# Fitting an antibody to the strands of a bacterial avidin

One glutamate stands out on this target, an avidin from Alphaproteobacteria: all three heavy-chain loops of the starting antibody Fv touch it. Nothing here is measured in a laboratory; both the structures and the effects of edits are computed.

Target sequence: MKKFLACALFLGAAFVTPAQAQTVRAGTYNVEGTNLDGSAYKGTAKISLTSETTCAIEWKTGSSTSSGICMLYGDSFAAGYVLGKAVGLVVYKVNDDGSLEGAWTISGKDGSGTENLTPQ

Starting design: VH: EVQLVQSGAEVKKPGESLRISCKGSGYSSNFPNISWVRQMPGKGLEWMGRILTWFELKNYSPSFQGHVTLSADKSISTAYLQWSSLKASDTAIYYCARQDYRLYRGFDSWGQGTLVTVSS VL: DIQMTQSPSSLSASVGDRVTITCRASQSISDYLNWYQQKPGKAPKLLIYAADNLQSGVPSRFSGRLSGTDFTLTISSLQPEDFATYYCQQSYGLRGTFGQGTKVEIK

Here is the predicted structure of the unmutated complex.
């Protein structure tokens, strides 16, 4: 009886690490990136958390708008997005200052662009 | 303060291979992105290419595409510039420089340079 | 490639003079223009980023300005330690194209 109450509850609580709090913050970000041809682009992005490990993201870059979903993994996250008929992938590294450094690709084209997000 | 320390001077013959290094320290996050810059004797600065060290993504100036290879080893905070076959015209000083993820910030930290002399 | 045309290639000036160096980009690069100083035997040093922002630790006698695709570096009162070669660099996108350099000699 007493053994059941004392051991399990204390040790279980002591080992819970809330360090898995989300590393990506919801909000609006400034976008700065490079296209496949190396030219620069700018814009904004909005990240909305949908769970502890998932998000929705919307980009506005030039006259283009696209949207995607994302999944967190370690100090990075990946997003899949649609731009017209094209399907794209981006992976972001999460920096300590809350900025995001990304590399992306898109269907039908070779190579990678870059995209960095800075919290507003 | 970010510090970039390059490997020592090299004397080589045409056709030989070479790898020079750029080791970083003093940054608050992961090993920074690295650009390489050539300066031929008595000449100006020439951008050769860059590596996004976390992604190992490489972009080359057209003048150097296919002649040099950029690489990095994040585990030891080191970027490399490599030739498979040196030419006499490769005689120059080679700098590594930190490329901030914010493209508008320029190259705010530079290695001391590595003199490469290629002569028969 | 974006071409950066820097002028003059060299100049001589006295201590206390106002010195102006210009760069022209072959296309629009917004404010993505940096200025560097290089002394003999040394690595380049960033002076100005984003056309007109003074890098930390750089004396206030240095300033930058842009108008369209024309960029200027001004030294308001030349000091003996300002003897060096100066480079502009565009950072529009991933390419870091440099100007040819301007050698500043003290009379």
């Amino acid at each position: 009886m007493k053994k059941f109450l004392a051991c399990a509850l204390f040790l279980g609580a002591a080992f819970v690490t809330p360090a898995q709090a989300q590393t990506v913050r919801a909000g609006t970000y400034n976008v700065e990136g490079t296209n496949l041809d190396g030219s620069a682009y700018k814009g904004t992005a909005k990240i909305s958390l949908t769970s502890e490990t998932t998000c929705a993201i919307e980009w506005k870059t030039g006259s283009s708008t696209s949207s995607g979903i994302c999944m967190l993994y370690g100090d990075s996250f990946a997003a899949g997005y649609v731009l017209g008929k094209a399907v794209g992938l981006v992976v972001y590294k999460v920096n300590d200052d809350g900025s995001l450094e990304g590399a992306w690709t898109i269907s039908g084209k070779d190579g990678s662009g870059t995209e960095n997000l800075t919290p507003q | 303060e970010v510090q970039l320390v390059q490997s020592g001077a090299e004397v080589k013959k045409p056709g030989e291979s070479l790898r020079i290094s750029c080791k970083g320290s003093g940054y608050s996050s992961n090993f920074p992105n690295i650009s390489w810059v050539r300066q031929m004797p008595g000449k100006g600065l020439e951008w050769m290419g860059r590596i996004l060290t976390w992604f190992e993504l490489k972009n080359y100036s057209p003048s150097f595409q296919g002649h040099v290879t950029l690489s990095a080893d994040k585990s030891i905070s080191t970027a490399y510039l490599q030739w498979s076959s040196l030419k006499a015209s490769d005689t120059a000083i080679y700098y590594c420089a930190r490329q901030d993820y914010r493209l508008y910030r320029g190259f705010d930290s530079w290695g001391q340079g590595t003199l490469v002399t290629v002569s028969s | 490639d974006i071409q950066m045309t820097q002028s003059p290639s060299s100049l001589s000036a006295s201590v206390g003079d106002r010195v102006t160096i210009t760069c022209r980009a072959s296309q629009s690069i917004s404010d993505y223009l940096n200025w560097y100083q290089q002394k003999p035997g040394k690595a380049p040093k960033l002076l100005i980023y984003a056309a007109d922002n003074l890098q930390s630790g750089v004396p206030s006698r240095f300033s930058g300005r842009l108008s369209g695709t024309d960029f200027t570096l001004t030294i308001s009162s030349l000091q003996p330690e300002d003897f060096a070669t100066y480079y502009c660099q565009q950072s529009y996108g991933l390419r870091g194209t440099f100007g040819q350099g301007t050698k500043v000699e003290i009379k």

H: and L: mark the antibody's heavy and light chains, each numbered sequentially, and unprefixed residues belong to the target. Every round edits the baseline, the best design so far.

## The heavy chain around E101

Problem: Round 1 swaps H:W to I at position 54 and H:Y to R at position 101. The tryptophan rests on S76, V91 and K93. The tyrosine lies against S99, E101 and N116, hydrogen-bonding to D97, S99 and, through its backbone, N116. What happens without both rings?

Solution: Predicted binding is greatly reduced, and no reliable pose emerges. Lost packing may be responsible, but this round cannot separate the swaps.

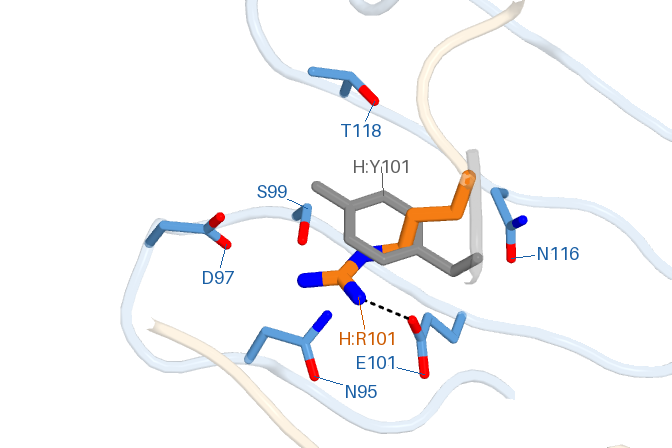
H:Y to R at position 101 near S99, E101 and N116, with the old side chain gray, the new one orange and target residues blue. In every panel, a dashed line is a polar contact in that particular model; only those that persist from model to model count as bonds in the text.

Problem: Round 2 tries H:Y to R at position 101 alone. How does arginine compare at S99, E101 and N116?

Solution: Predicted binding is essentially unchanged, so the baseline stays. H:R101 keeps the backbone bond, touches N95 and forms a salt bridge with E101, perhaps offsetting the lost side-chain hydrogen bonds. This points to the removal of H:W54 as the trouble in round 1.

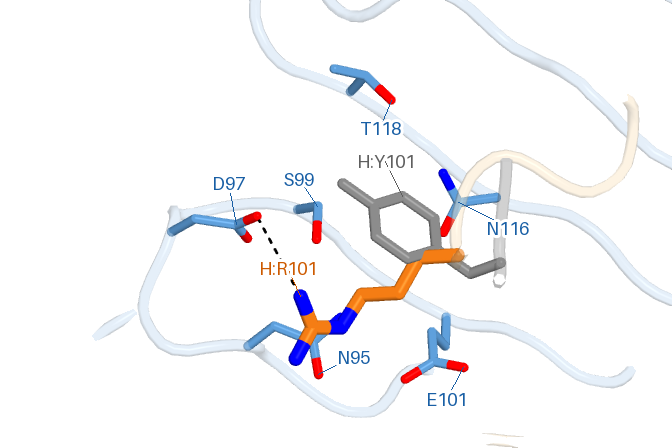
H:Y to R at position 101, with N95, E101 and N116.

Problem: Round 3 swaps H:N to K at position 33, H:L to Y at position 52 and H:L to D at position 57. The originals respectively hydrogen-bond to E101, graze T114 and lean on S112. What follows?

Solution: The modelled interface deteriorates sharply, leaving no trustworthy pose. Lysine could pair with E101 in principle, but crowding or burying a new charge might outweigh that.

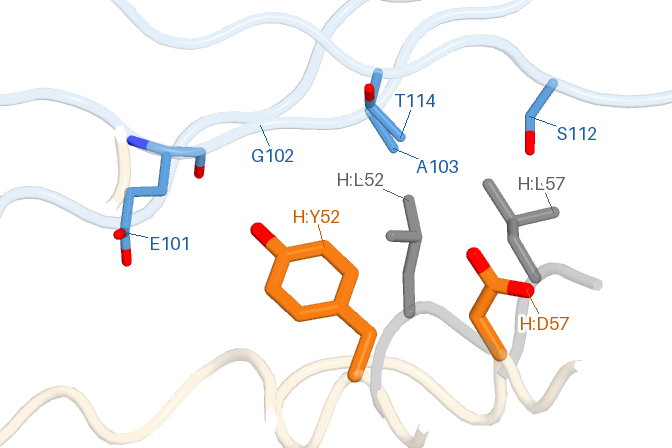
H:L to Y at position 52 and H:L to D at position 57, near T114 and S112.

Problem: Round 4 swaps H:F to Q at position 55 and H:L to M at position 103. The phenylalanine covers V91, E101, G102 and A103; the leucine touches E32 and hydrogen-bonds to it through its backbone. How does the pair fare?

Solution: The predicted loss is large, and the antibody finds no convincing placement. Polar glutamine plausibly suits that largely nonpolar patch poorly, though methionine may contribute.

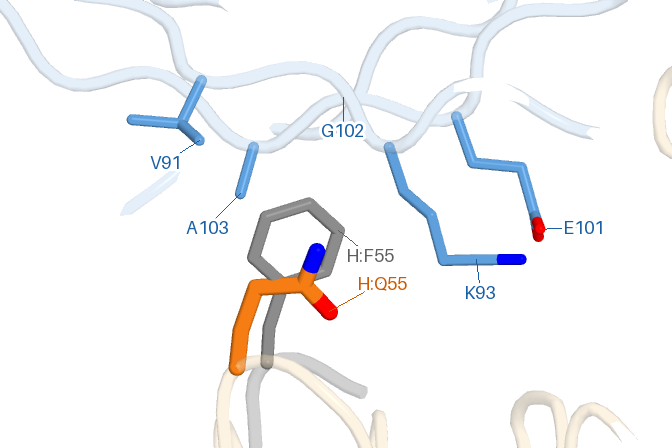
H:F to Q at position 55, overlaid on the baseline's pose near V91, E101, G102 and A103.

Problem: Round 5 swaps H:N to T at position 30, H:Y to F at position 101 and H:L to P at position 103. The asparagine only brushes K93, while the others hydrogen-bond to D97, S99, N116 and E32. What is the net effect?

Solution: The modelled interaction holds about level, and nothing is kept. H:T30 hydrogen-bonds to K93, and H:F101 retains the ring packing and backbone bond. H:P103 still touches E32 but, lacking a backbone NH, cannot donate a hydrogen bond. Gains and losses may cancel.

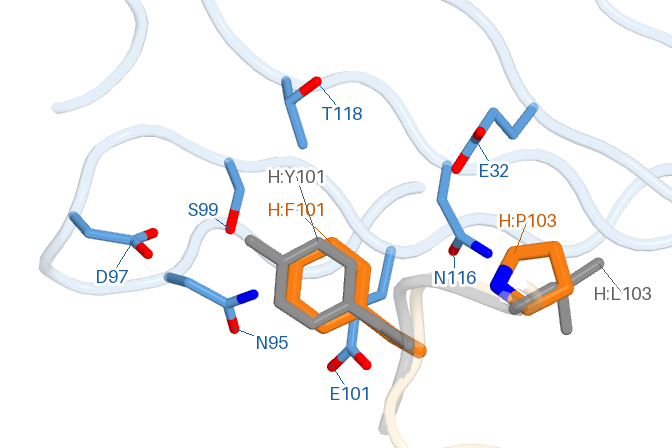
H:Y to F at position 101 and H:L to P at position 103, with S99, E101, N116 and E32.

## The light-chain loops and their heavy-chain neighbor

Problem: Round 6 swaps L:G to A at position 93, where glycine skims T34, G38 and A40. What does one methyl group do?

Solution: The variant is expected to be a much weaker binder and has no dependable pose. The loop probably needs glycine's small size or unusual backbone freedom.

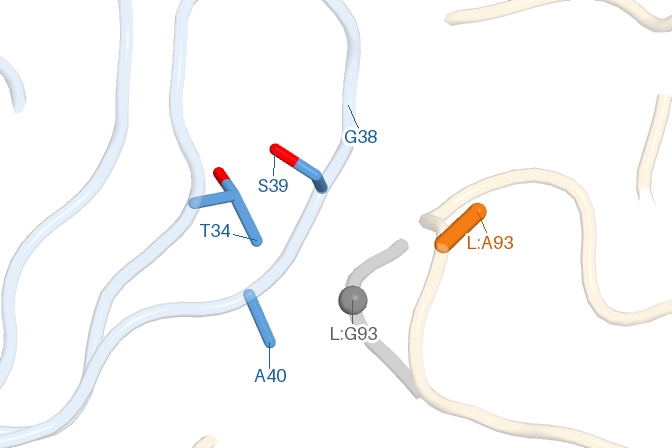
L:G to A at position 93, near T34, G38, S39 and A40.

Problem: Round 7 swaps H:Y to Q at position 101, L:D to Y at position 31 and L:R to P at position 95. The tyrosine spans S99, E101 and N116; the other two lightly touch K42 and D37, respectively. Which way does this go?

Solution: The modelled interaction gets weaker. H:Q101 hydrogen-bonds to N95 and S99 and keeps its backbone bond, but packs only against E101. L:Y31 merely grazes K42, and L:P95 makes no lasting contact. Thinner packing or a stiffened loop could be responsible.

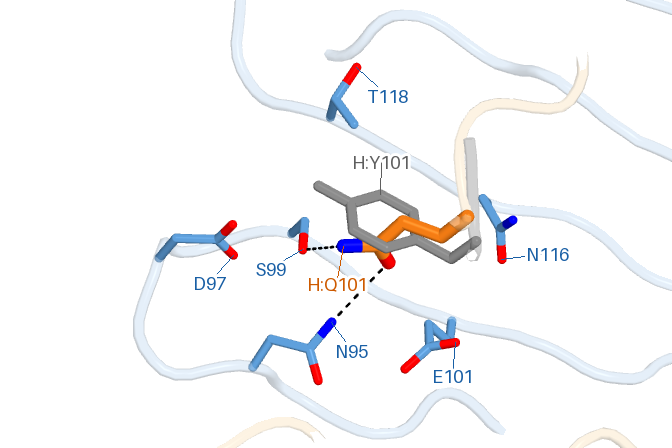
H:Y to Q at position 101, with N95, S99, E101 and N116.

Problem: Round 8 swaps L:Y to F at position 92, whose ring sits on A40. Does the hydroxyl matter?

Solution: Predicted binding is about the same, and tyrosine stays. L:F92 also sits on A40, suggesting that the ring does the work.

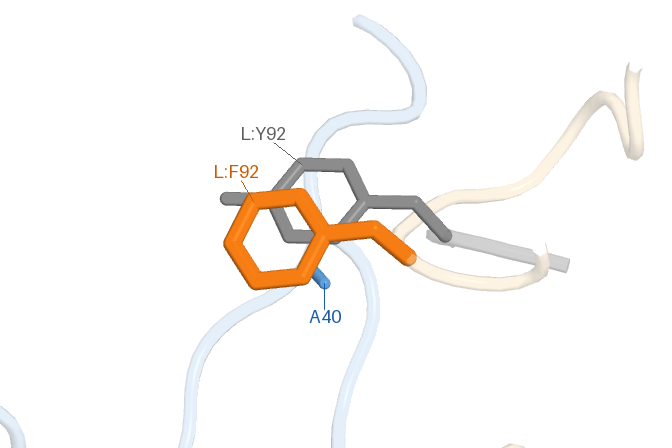
L:Y to F at position 92, beside A40.

## Around K93, E32 and K42

Problem: Round 9 swaps H:N to S at position 30, next to K93, and H:Y to F at position 101, which bonds to D97 and S99. How does this compare with the baseline?

Solution: The modelled interface improves, and both swaps enter the baseline. H:S30 hydrogen-bonds to K93, while H:F101 keeps the packing and the backbone bond to N116. Unlike round 5, this leaves H:L103 intact, which may explain the difference, although serine also differs from threonine.

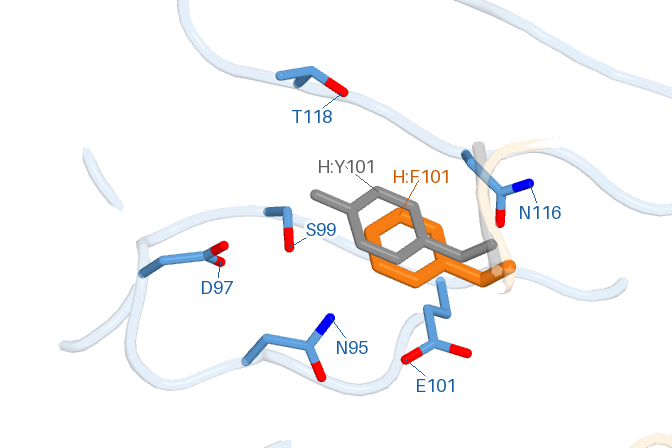
H:Y to F at position 101, with S99, E101 and N116.

Problem: Round 10 swaps H:E to N at position 56, H:Y to K at position 104 and L:L to S at position 94. The glutamate has no stable contact, and the tyrosine brushes E32. The leucine rests on T34 and G38, bonding backbone to backbone with G38. What results?

Solution: This is a predicted gain, and all three carry forward. H:K104 forms a salt bridge with E32, despite approaching the positive K42. L:S94 keeps the backbone bond, and H:N56 stays clear of the target. The salt bridge is a plausible cause, but is not tested alone.

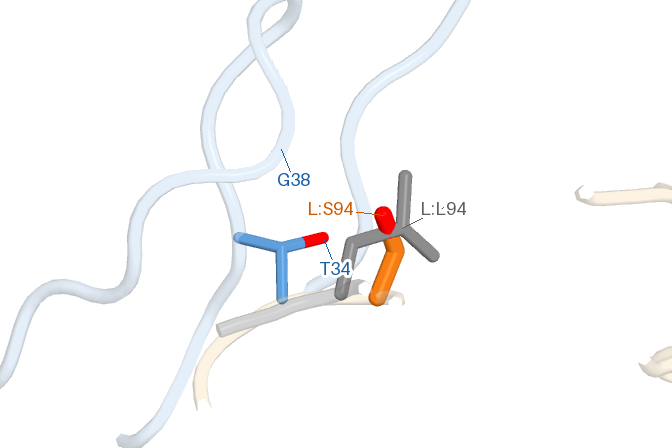
L:L to S at position 94, with T34 and G38.

Problem: Round 11 swaps L:S to D at position 30, where serine hydrogen-bonds to K42. What does a charge do here?

Solution: The design is expected to be a stronger binder and becomes the baseline. L:D30 forms a salt bridge with K42, so charge attraction likely accounts for the gain.

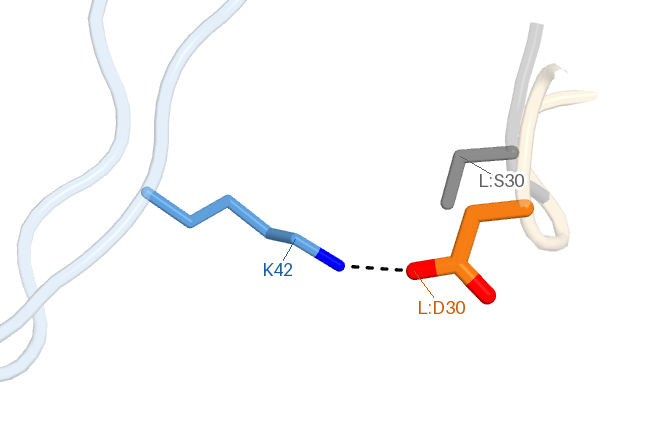
L:S to D at position 30, facing K42.

## The central strands and the G38 edge

Problem: Round 12 swaps H:N to T at position 33, H:L to R at position 57 and H:F to L at position 101. These positions now graze E101, lean on S112, and cover S99, E101 and N116, respectively. How does the trio do?

Solution: Predicted binding falls steeply, with no credible pose. As in round 3, a charge replaces H:L57 and H:N33 changes, so either may be sensitive; losing the ring could also matter.

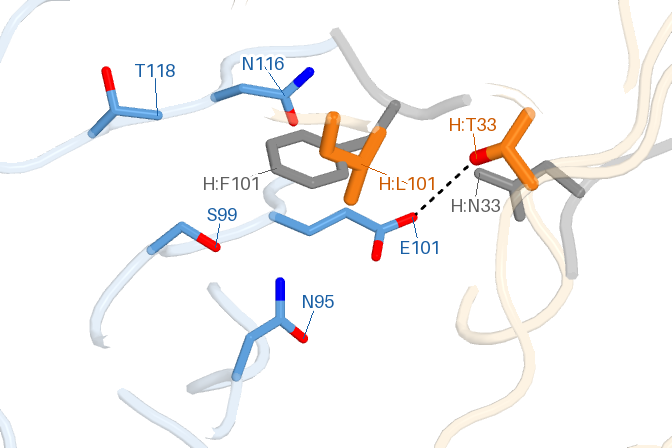
H:F to L at position 101 and H:N to T at position 33, near S99, E101 and N116.

Problem: Round 13 swaps H:W to F at position 54, over S76, V91 and K93, and H:Q to D at position 99, which has no regular target contact. What changes?

Solution: The modelled interface deteriorates. H:F54 touches D75 and K93 but leaves S76 and V91, while H:D99 remains out of contact. H:F101 loses its backbone bond and some packing as H:R102 moves in. Either the smaller ring or the new charge might drive this rearrangement.

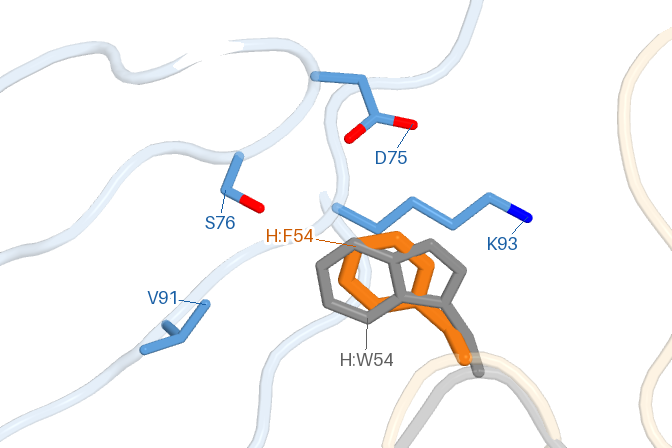
H:W to F at position 54, with D75, S76, V91 and K93.

Problem: Round 14 swaps L:D to K at position 30, the partner of K42, and L:G to F at position 93, which skims T34, G38, S39 and A40. What is the effect?

Solution: The modelled interaction gets far weaker. L:K30 loses contact, probably repelled by K42. L:F93 presses on G38 and S39, and L:Y92 gains a backbone bond to A40, but L:S94 leaves T34. Round 6 suggests that replacing glycine is itself costly.

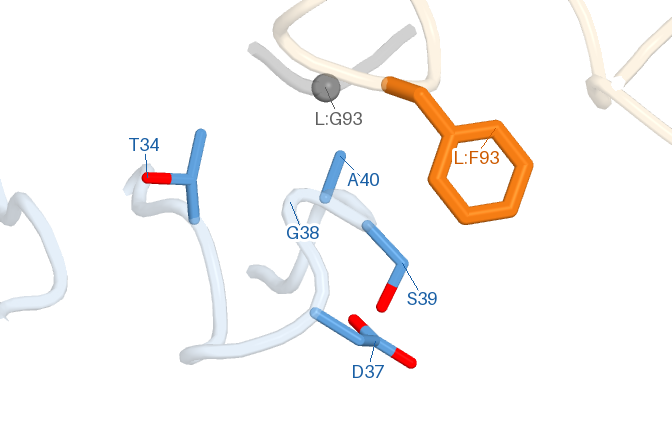
L:G to F at position 93, with T34, G38, S39 and A40.

Problem: Round 15 swaps H:R to M at position 50, which grazes T34 and T114, and H:L to F at position 103, which touches and backbone-bonds to E32. How do these fit?

Solution: The result is a predicted loss. H:M50 makes no persistent contact, and H:F103 shifts to T34, giving up E32. The ring may fit poorly, though losing arginine could also count.

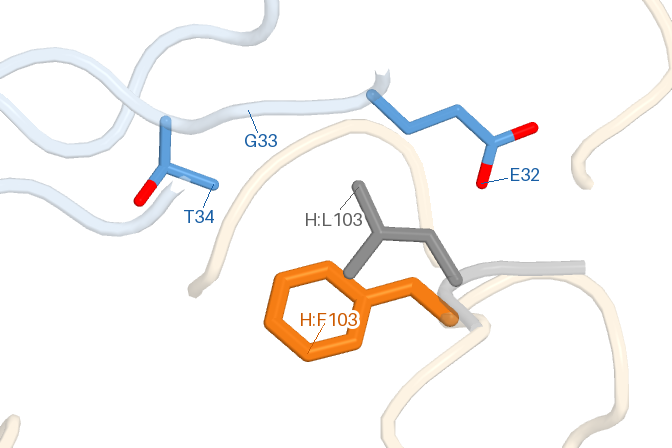
H:L to F at position 103, with E32, G33 and T34.

## What this surface asks for

The best design comes from round 11 and carries H:S30, H:N56, H:F101, H:K104, L:D30 and L:S94. It is expected to be a much stronger binder than the start, with moderate confidence in its modelled interface.

Final design: VH: EVQLVQSGAEVKKPGESLRISCKGSGYSSSFPNISWVRQMPGKGLEWMGRILTWFNLKNYSPSFQGHVTLSADKSISTAYLQWSSLKASDTAIYYCARQDFRLKRGFDSWGQGTLVTVSS VL: DIQMTQSPSSLSASVGDRVTITCRASQSIDDYLNWYQQKPGKAPKLLIYAADNLQSGVPSRFSGRLSGTDFTLTISSLQPEDFATYYCQQSYGSRGTFGQGTKVEIK

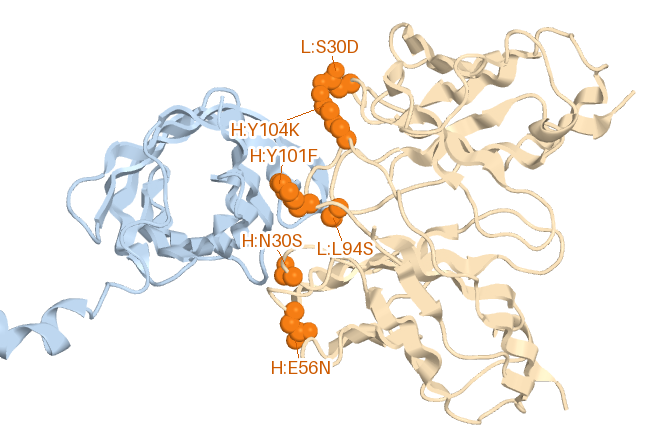
The whole final complex, with the target pale blue, the binder pale orange and changed side chains as orange spheres.

The predictions favor a core of large rings: H:W54 over S76, V91 and K93, H:F55 over V91 and E101 to A103, and H:F101 along S99, E101 and N116, where tyrosine or arginine also fits. H:L57 covers S112, and either tyrosine or phenylalanine at L:92 covers A40. Backbone bonds from H:F101, H:L103 and L:S94 anchor the loops to N116, E32 and G38.

At the rim, they favor an acid at L:30 for K42, the one gain traced to a single swap, and a small hydroxyl side chain at H:30 for K93. L:Y32 bridges E32 and K42. Lysine at H:104 is less certain, since its salt bridge is not among the final model's main contacts.

Above all, the predictions argue against replacing L:G93. On the less direct evidence of combined swaps, they also discourage shrinking H:W54, making H:F55 polar, charging H:L57 and pointing a positive side chain from L:30 toward K42.